# Designing a minibinder for a grass BTB domain-containing protein

A large, flat tryptophan side chain stands out in the mostly helical site on this target, a BTB domain-containing protein from the grass family, Poaceae.

Target sequence: MKQKDALRIEIDDMEPAVFEALLHFVYTDSLPDDADNNVAMQHLLVAADRYGLDRLRLLCEAKLCHDIDVPTMDTTLALAEQHHCPHLRGACIGFIASRDVLGAVMETDGFKHLITSCPAIMKEILDKVAAVWSNK

Starting binder: QTSIRELLLAAIRLFEDAEDSKEALAAVLSLAFSIALSAFDNDDDDGDDGDRSKIARQISKIVSEALDDYERRQ

Modelled complex:
């Protein structure tokens, strides 16, 4: 029985914009102009993994790692777990555990949902927070 | 002003009294994060670095026990 609904992100239909980005990469070996949009990068990561485009997947992971933000970190963390992206997962955990970020993240609906859906990951984050405050 | 020790005792009670292991785990985690955030803001507490390490270990232990109980029931 599956108890990890929040870790599972389904993209049932590929939006035309995401499909266009896949074609862009195939013909140019580069990310499109909307690579700075975290939601678009999340969709492109999923598509890259689905179609076995390993270089595109790594480019998406790198961009998401660089641009982690409070509004989208919950989905990024869930995708990193679902698609086996250990560096991105670690970057998300480190971002959430920082002194300047934790309070803002704790107020988000995404964080609250992760508490109930992904408790093992949340325990990892708590341990990271404890390490940060002990190293004051 | 609620002390970190009082918050730890509340977390232990929530875990021991809960009927649903998933809801117990969520409550313990939520409280543990509240304790951790409070510890960030309480740099000038009467305790030394040893006290912080003791509190961190206690929080980790309580959460680990709650997580083990939850996973055992899955």
């Amino acid at each position: 029985m599956k108890q990890k609904d929040a870790l599972r992100i389904e993209i049932d239909d590929m939006e035309p914009a995401v499909f266009e980005a896949l074609l862009h990469f195939v013909y140019t070996d580069s990310l499109p102009d909307d690579a700075d949009n975290n939601v678009a990068m999340q969709h492109l990561l999923v598509a890259a993994d689905r179609y076995g485009l390993d270089r595109l997947r790594l480019l998406c992971e790198a961009k998401l790692c660089h641009d982690i933000d409070v509004p989208t970190m919950d989905t990024t963390l869930a995708l990193a777990e679902q698609h086996h992206c250990p560096h991105l997962r670690g970057a998300c955990i480190g971002f959430i555990a920082s002194r300047d970020v934790l309070g803002a993240v704790m107020e988000t609906d995404g964080f609250k949902h992760l508490i109930t859906s992904c408790p093992a990951i949340m325990k990892e984050i708590l341990d990271k927070v404890a390490a940060v405050w002990s190293n004051k | 002003q609620t002390s970190i020790r009082e918050l730890l005792l509340a977390a232990i009670r929530l875990f021991e009294d809960a009927e649903d292991s998933k809801e117990a785990l969520a409550a313990v985690l939520s409280l543990a994060f509240s304790i951790a955030l409070s510890a960030f803001d309480n740099d000038d507490d009467d305790g030394d670095d040893g006290d912080r390490s003791k509190i961190a270990r206690q929080i980790s232990k309580i959460v680990s026990e709650a997580l083990d109980d939850y996973e055992r029931r899955q």

The tryptophan is W133. The binder has 74 residues, so every higher number belongs to the target. Its second helix (positions 25 to 43 in the steps below) and third helix (49 to 71) face the site.

Structures and outcomes alike are computed rather than measured, with each effect found by comparing modelled interfaces. Every step makes swaps in the reference, the best design so far.

## Step 1: A39->S + D41->L + S60->K + L67->I

Q: What do these four swaps do to the starting binder?

A: Predicted binding is much weaker, so the start remains the reference. Binder S60 hydrogen-bonds to target K123 and D127, whereas K60 only rests against D127. I67 keeps K123 but loses P119 and A120. S39 still meets W133, and L41 grazes R99. The lost contacts may outweigh a new salt bridge from binder D44 to R99.

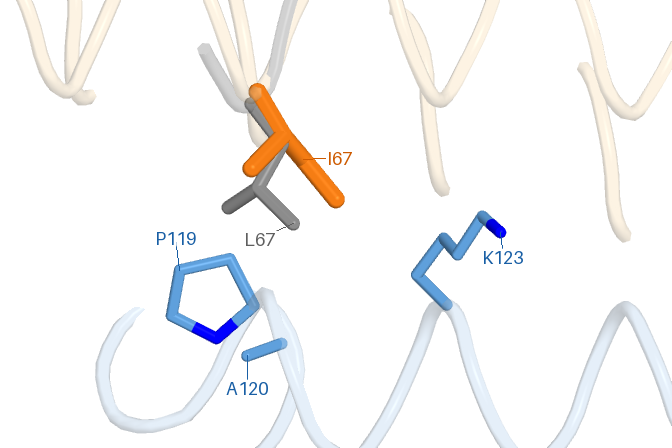
L67->I beside target P119, A120 and K123, with the old side chain gray, the new one orange and target residues blue. Throughout, dashed lines are the polar contacts of just the one model drawn; the text goes by what most predictions agree on, which may be fewer bonds.

## Step 2: F40->L + S60->Q

Q: How does a leucine at 40 fare alongside a glutamine at 60?

A: Predicted binding is stronger, and this becomes the reference. L40 keeps the backbone hydrogen bond to target R99 and touches W133, but gives up the ring's wider contacts, including L102 and V132. The longer Q60 hydrogen-bonds to D127 and reaches A130, though the bond to K123 goes. Contacts alone do not explain the gain.

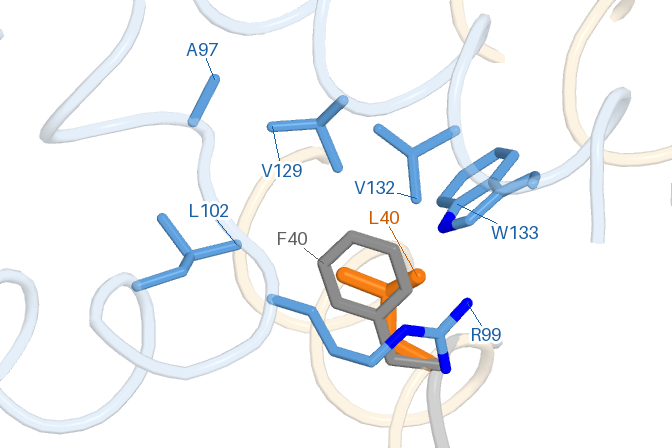
F40->L among target R99, L102, V129, V132 and W133.

## Step 3: A39->I

Q: What happens when this alanine grows into an isoleucine?

A: The swap strengthens predicted binding and is carried forward. Both residues touch target W133, but isoleucine offers the ring more nonpolar surface. That probably explains the gain, even though binder I59 loses touch with W133.

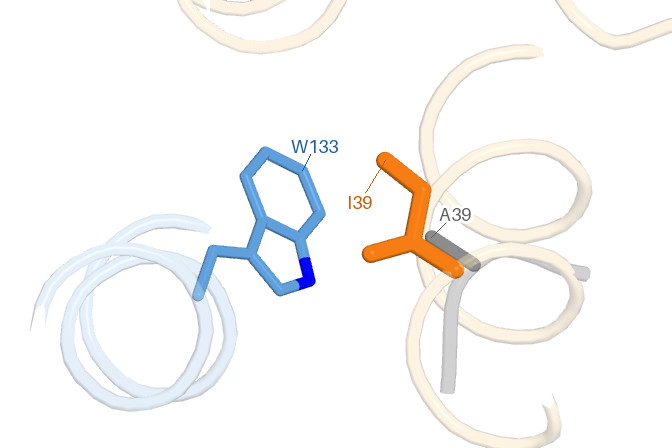
A39->I next to target W133.

## Step 4: A32->I + F33->H + L40->R + A56->M

Q: How does the binder respond to this set?

A: Predicted binding is far weaker, with no reliable placement on the target, so the reference stays. Binder F33 normally sits among target L102, M106, F111, I115, M122, I125 and L126, a nonpolar pocket that probably suits polar histidine poorly. R40 could also bring positive charge near R99, while I32 and M56 add bulk by L126 and W133, respectively.

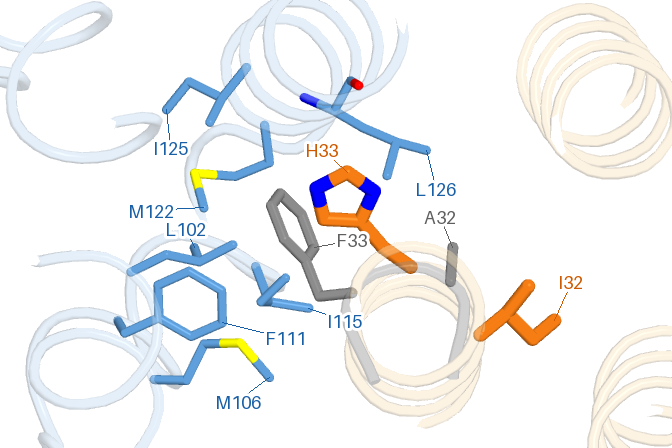
F33->H and A32->I, overlaid on the earlier pose, with target L102, M106, F111, I115, M122, I125 and L126.

## Step 5: Q1->S + R52->L

Q: What follows from changing the first residue and removing an arginine?

A: Predicted binding is about the same, and neither swap is kept. Binder R52 lies near the like-charged target K136. L52 removes that possible repulsion but finds no lasting contact, and position 1 makes none before or after.

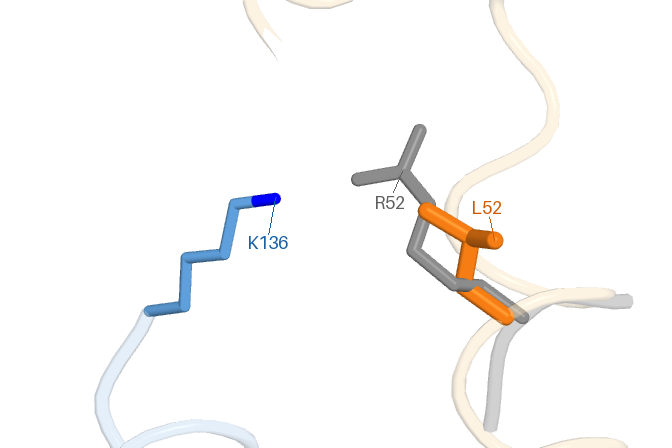
R52->L near target K136.

## Step 6: I39->R + L40->F

Q: What if 39 becomes arginine and 40 returns to phenylalanine?

A: Much weaker predicted binding leaves the reference in place. R39 still lies against target W133, and F40 adds contacts with R99, L102 and W133, so lost contact does not explain the drop. The pair undoes swaps from steps 2 and 3, and a charged side chain may suit this spot less well than isoleucine.

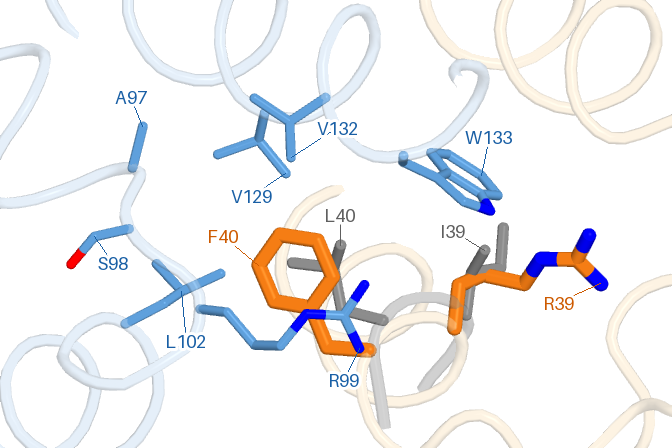
L40->F and I39->R with target R99, L102, V129, V132 and W133.

## Step 7: L40->I + A56->F + Q58->E

Q: Where do these three swaps leave the design?

A: Predicted binding is essentially unchanged, and the reference holds. Binder A56 touches only target W133, while F56 also covers V129, A130 and S134. I40 trades V129 and the backbone bond to R99 for W133, and E58 stays off the interface. Binder A36 and I39 lose W133 and F33 loses I115, so gains and losses may cancel.

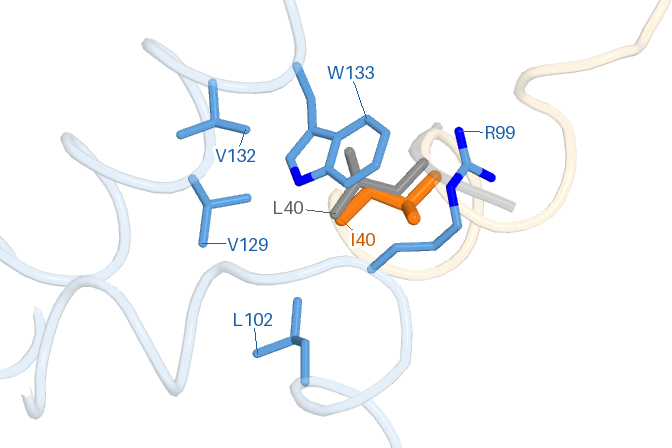
L40->I with target R99, L102, V129, V132 and W133.

## Step 8: L25->H + A32->Y + L40->R + E71->D

Q: What is the effect of this combination?

A: Predicted binding is far weaker and the binder finds no dependable pose, so the swaps are dropped. In the reference, L25 meets target P119, A32 meets L126, L40 meets V129, and E71 brushes A120. Polarity at 25, crowding at 32 or charge at 40 could each contribute. R40 also appears in step 4, but never alone.

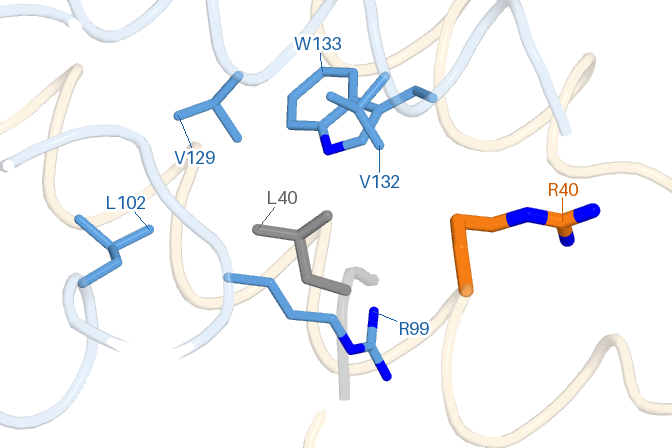
L40->R, overlaid on the earlier pose, with target R99, L102, V129, V132 and W133.

## Step 9: L29->E

Q: What does exchanging this leucine for glutamate do?

A: This one swap makes predicted binding much weaker, with no trustworthy pose, and is discarded. Binder L29 nestles against target I115, P119 and M122. Glutamate would probably have to shed water there without those nonpolar neighbors offering anything to balance its charge.

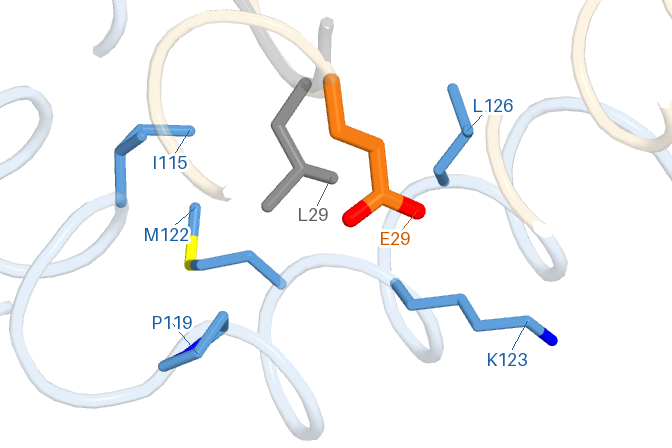
L29->E, overlaid on the earlier pose, with target I115, P119, M122, K123 and L126.

## Step 10: Q1->S + D49->E + R52->L + A56->F

Q: How do three previously tried swaps perform together with a glutamate at 49?

A: Predicted binding is stronger, and all four enter the reference. F56 spreads over target V129, A130 and W133. L52 now reaches W133, as does binder S53, and the positive charge near K136 is gone. E49 skims W133 and K136, while S1 stays clear. Since L52 and F56 each appear in an earlier neutral step, they may work together to enclose the tryptophan.

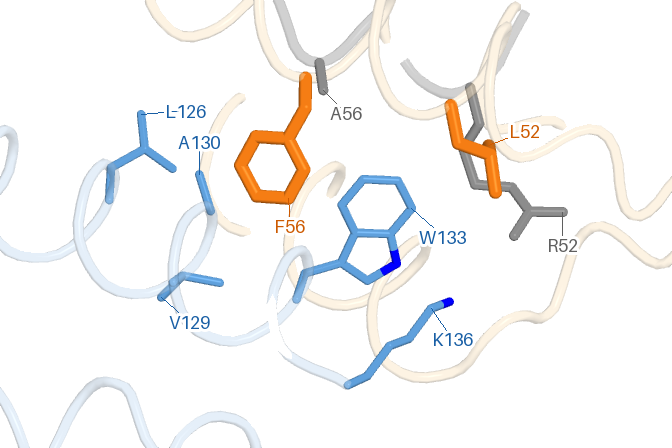
A56->F and R52->L with target L126, V129, A130, W133 and K136.

## Step 11: L9->E + A11->L + L40->I

Q: What comes of two swaps in the first helix plus isoleucine at 40?

A: The reference changes again, because predicted binding is stronger. Positions 9 and 11 make no lasting target contact before or after. L40 here touches target R99, V129 and W133, whereas I40 keeps only R99, and binder A32 loses L126. These contacts do not account for the gain, which could come from a shift within the binder's fold.

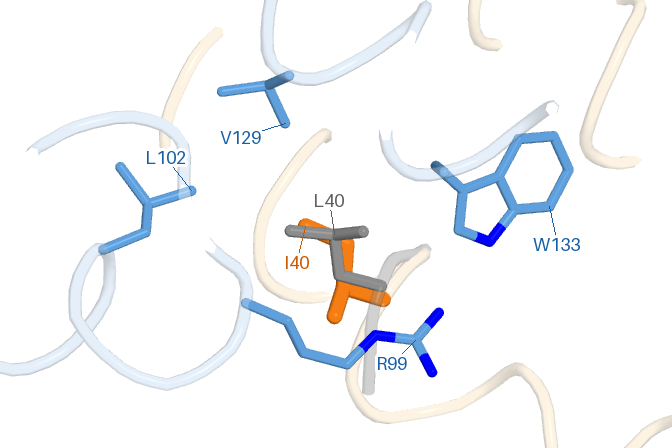
L40->I with target R99, L102, V129 and W133.

## Step 12: L29->F + I59->Y + L67->W

Q: How does the design take three aromatic side chains?

A: Predicted binding becomes far weaker, and none is retained. F29 leaves target I115 and reaches K123 and L126. Y59 loses isoleucine's faint touch on L126, while W67 keeps leucine's partners. Farther along, binder E49 loses a salt bridge to K136, and D43 and L52 leave W133, suggesting that the combined bulk shifts the binder.

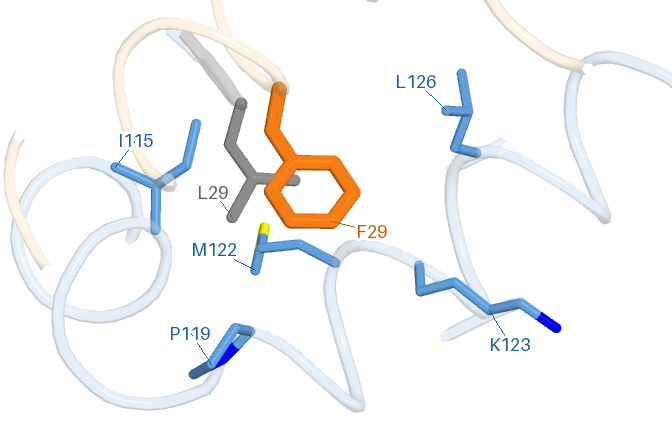
L29->F with target I115, P119, M122, K123 and L126.

## Step 13: L29->Y + S34->K

Q: What about tyrosine at 29 with lysine at 34?

A: Predicted binding hardly moves, so the reference keeps L29 and S34. Y29 preserves contact with target I115, P119 and M122, adds K123 and hydrogen-bonds to the P119 backbone, although binder F33 loses I115. K34, like serine, only grazes M106. Position 29 evidently has room for a ring, so size there may not alone explain step 12.

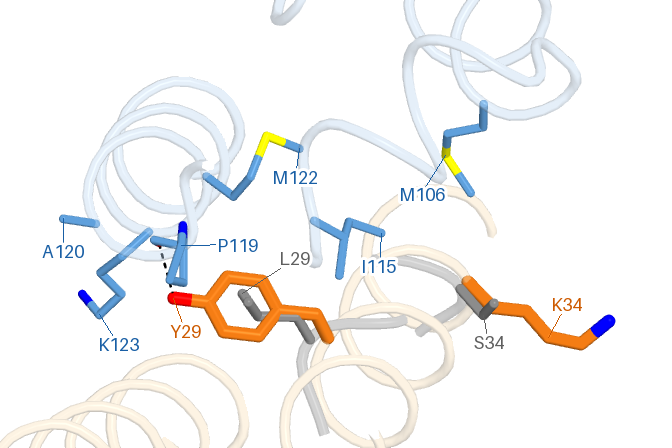
L29->Y and S34->K with target M106, I115, P119, M122 and K123.

## Step 14: L37->I + I39->V + L52->K

Q: What results from two conservative swaps and a lysine?

A: They give weaker predicted binding and are set aside. I37 keeps target L102 and M106 but loses G103. The shorter V39 no longer holds W133, and K52 only brushes it. Thinner cover of the tryptophan is a plausible cause, consistent with step 3, although binder I40 now touches it.

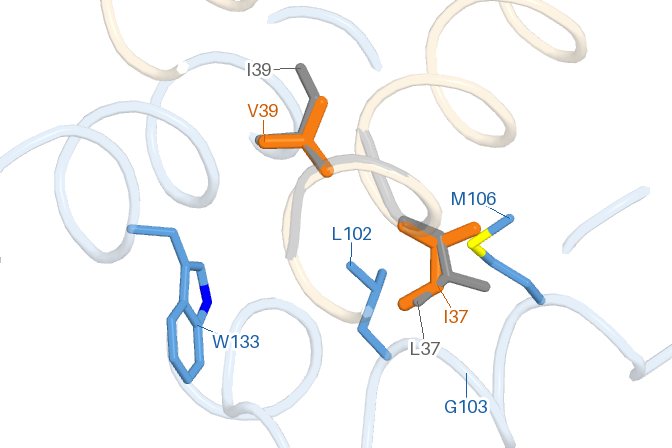
L37->I and I39->V with target L102, G103, M106 and W133.

## Step 15: K22->I + D43->N + F56->E + Q60->L

Q: How does this reshuffling of polar and nonpolar residues turn out?

A: Predicted binding is much weaker, no convincing pose emerges, and the reference stands. N43 lacks the charge for D43's salt bridge to target R99. L60 cannot make Q60's hydrogen bond to D127, and E56 replaces the ring over V129, A130 and W133 with a charge. Any of these could matter, probably more than replacing K22, which only skims T116.

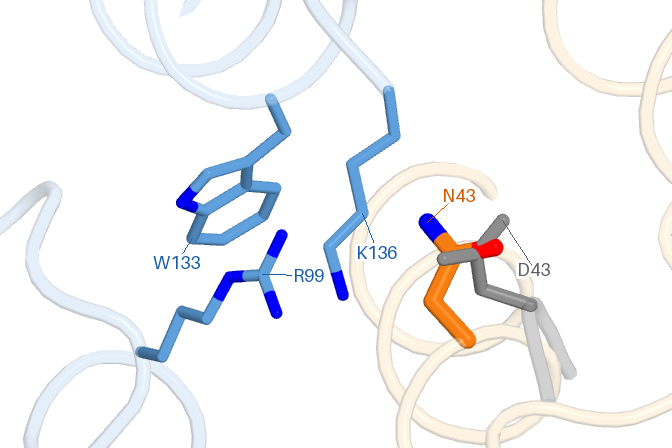
D43->N with target R99, W133 and K136.

## Step 16: L25->I + S53->F

Q: What changes with isoleucine at 25 and phenylalanine at 53?

A: Predicted binding stays roughly level, and the swaps are not adopted. F53 touches target W133, as serine does, and binder E49 also settles against it, but I25 loosens the contact with P119. The effects may offset each other or simply be small.

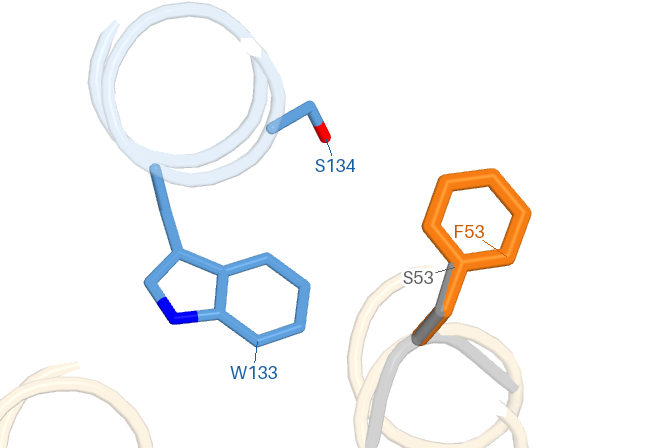
S53->F beside target W133 and S134.

## Step 17: I40->D + E49->D

Q: How does the binder do with aspartate at both positions?

A: Predicted binding is far weaker, so the reference is unchanged. D40 forms a salt bridge with target R99 and touches W133, but the shorter D49 loses glutamate's bridge to K136. Binder I39 and D43 leave W133, and F33 leaves I115. The new charge pair apparently cannot repay these losses.

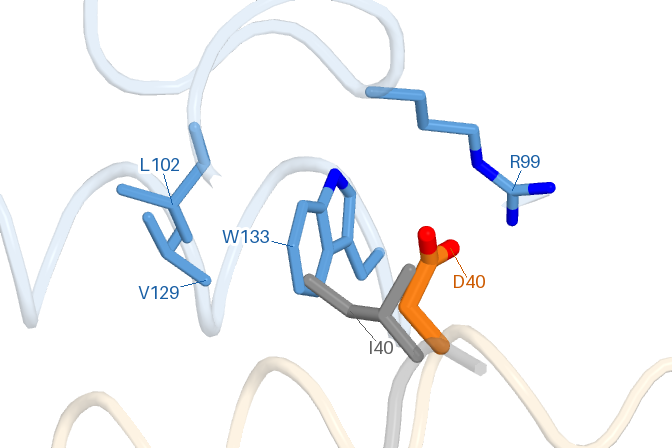
I40->D with target R99, L102, V129 and W133.

## The resulting design

The best design comes from step 11, with a confidently modelled interface and much stronger predicted binding than the start. It carries Q1->S + L9->E + A11->L + A39->I + F40->I + D49->E + R52->L + A56->F + S60->Q.

Final binder: STSIRELLEALIRLFEDAEDSKEALAAVLSLAFSIALSIIDNDDDDGDEGDLSKIFRQIQKIVSEALDDYERRQ

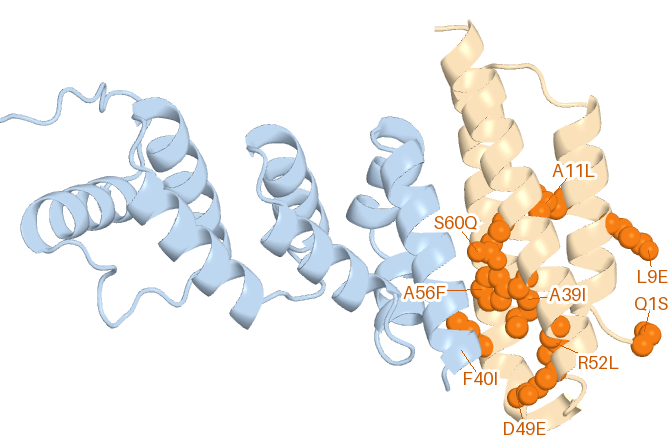
The final complex, with the target pale blue, the binder pale orange and side chains that differ from the start as orange spheres.

## What the target wants

The predictions favor a largely nonpolar core. Binder F33 fills the pocket stretching from target L102 to L126, flanked by L37 and by L29, where tyrosine is also tolerated. L25, V63 and L67 cover the region around P119 and K123. Target W133 is best served by surrounding hydrophobic side chains, namely I39, L52 and F56, with a medium-sized aliphatic residue at 40.

Around that core, the favored design has acidic D43 and E49 pairing with target R99 and K136, and Q60 hydrogen-bonding to D127.

The predictions argue most directly against a negative charge at 29. More tentatively, since the swaps come in groups, they disfavor charges at 39, 40 and 56, histidine at 33, and several new aromatic rings at once across 29, 59 and 67.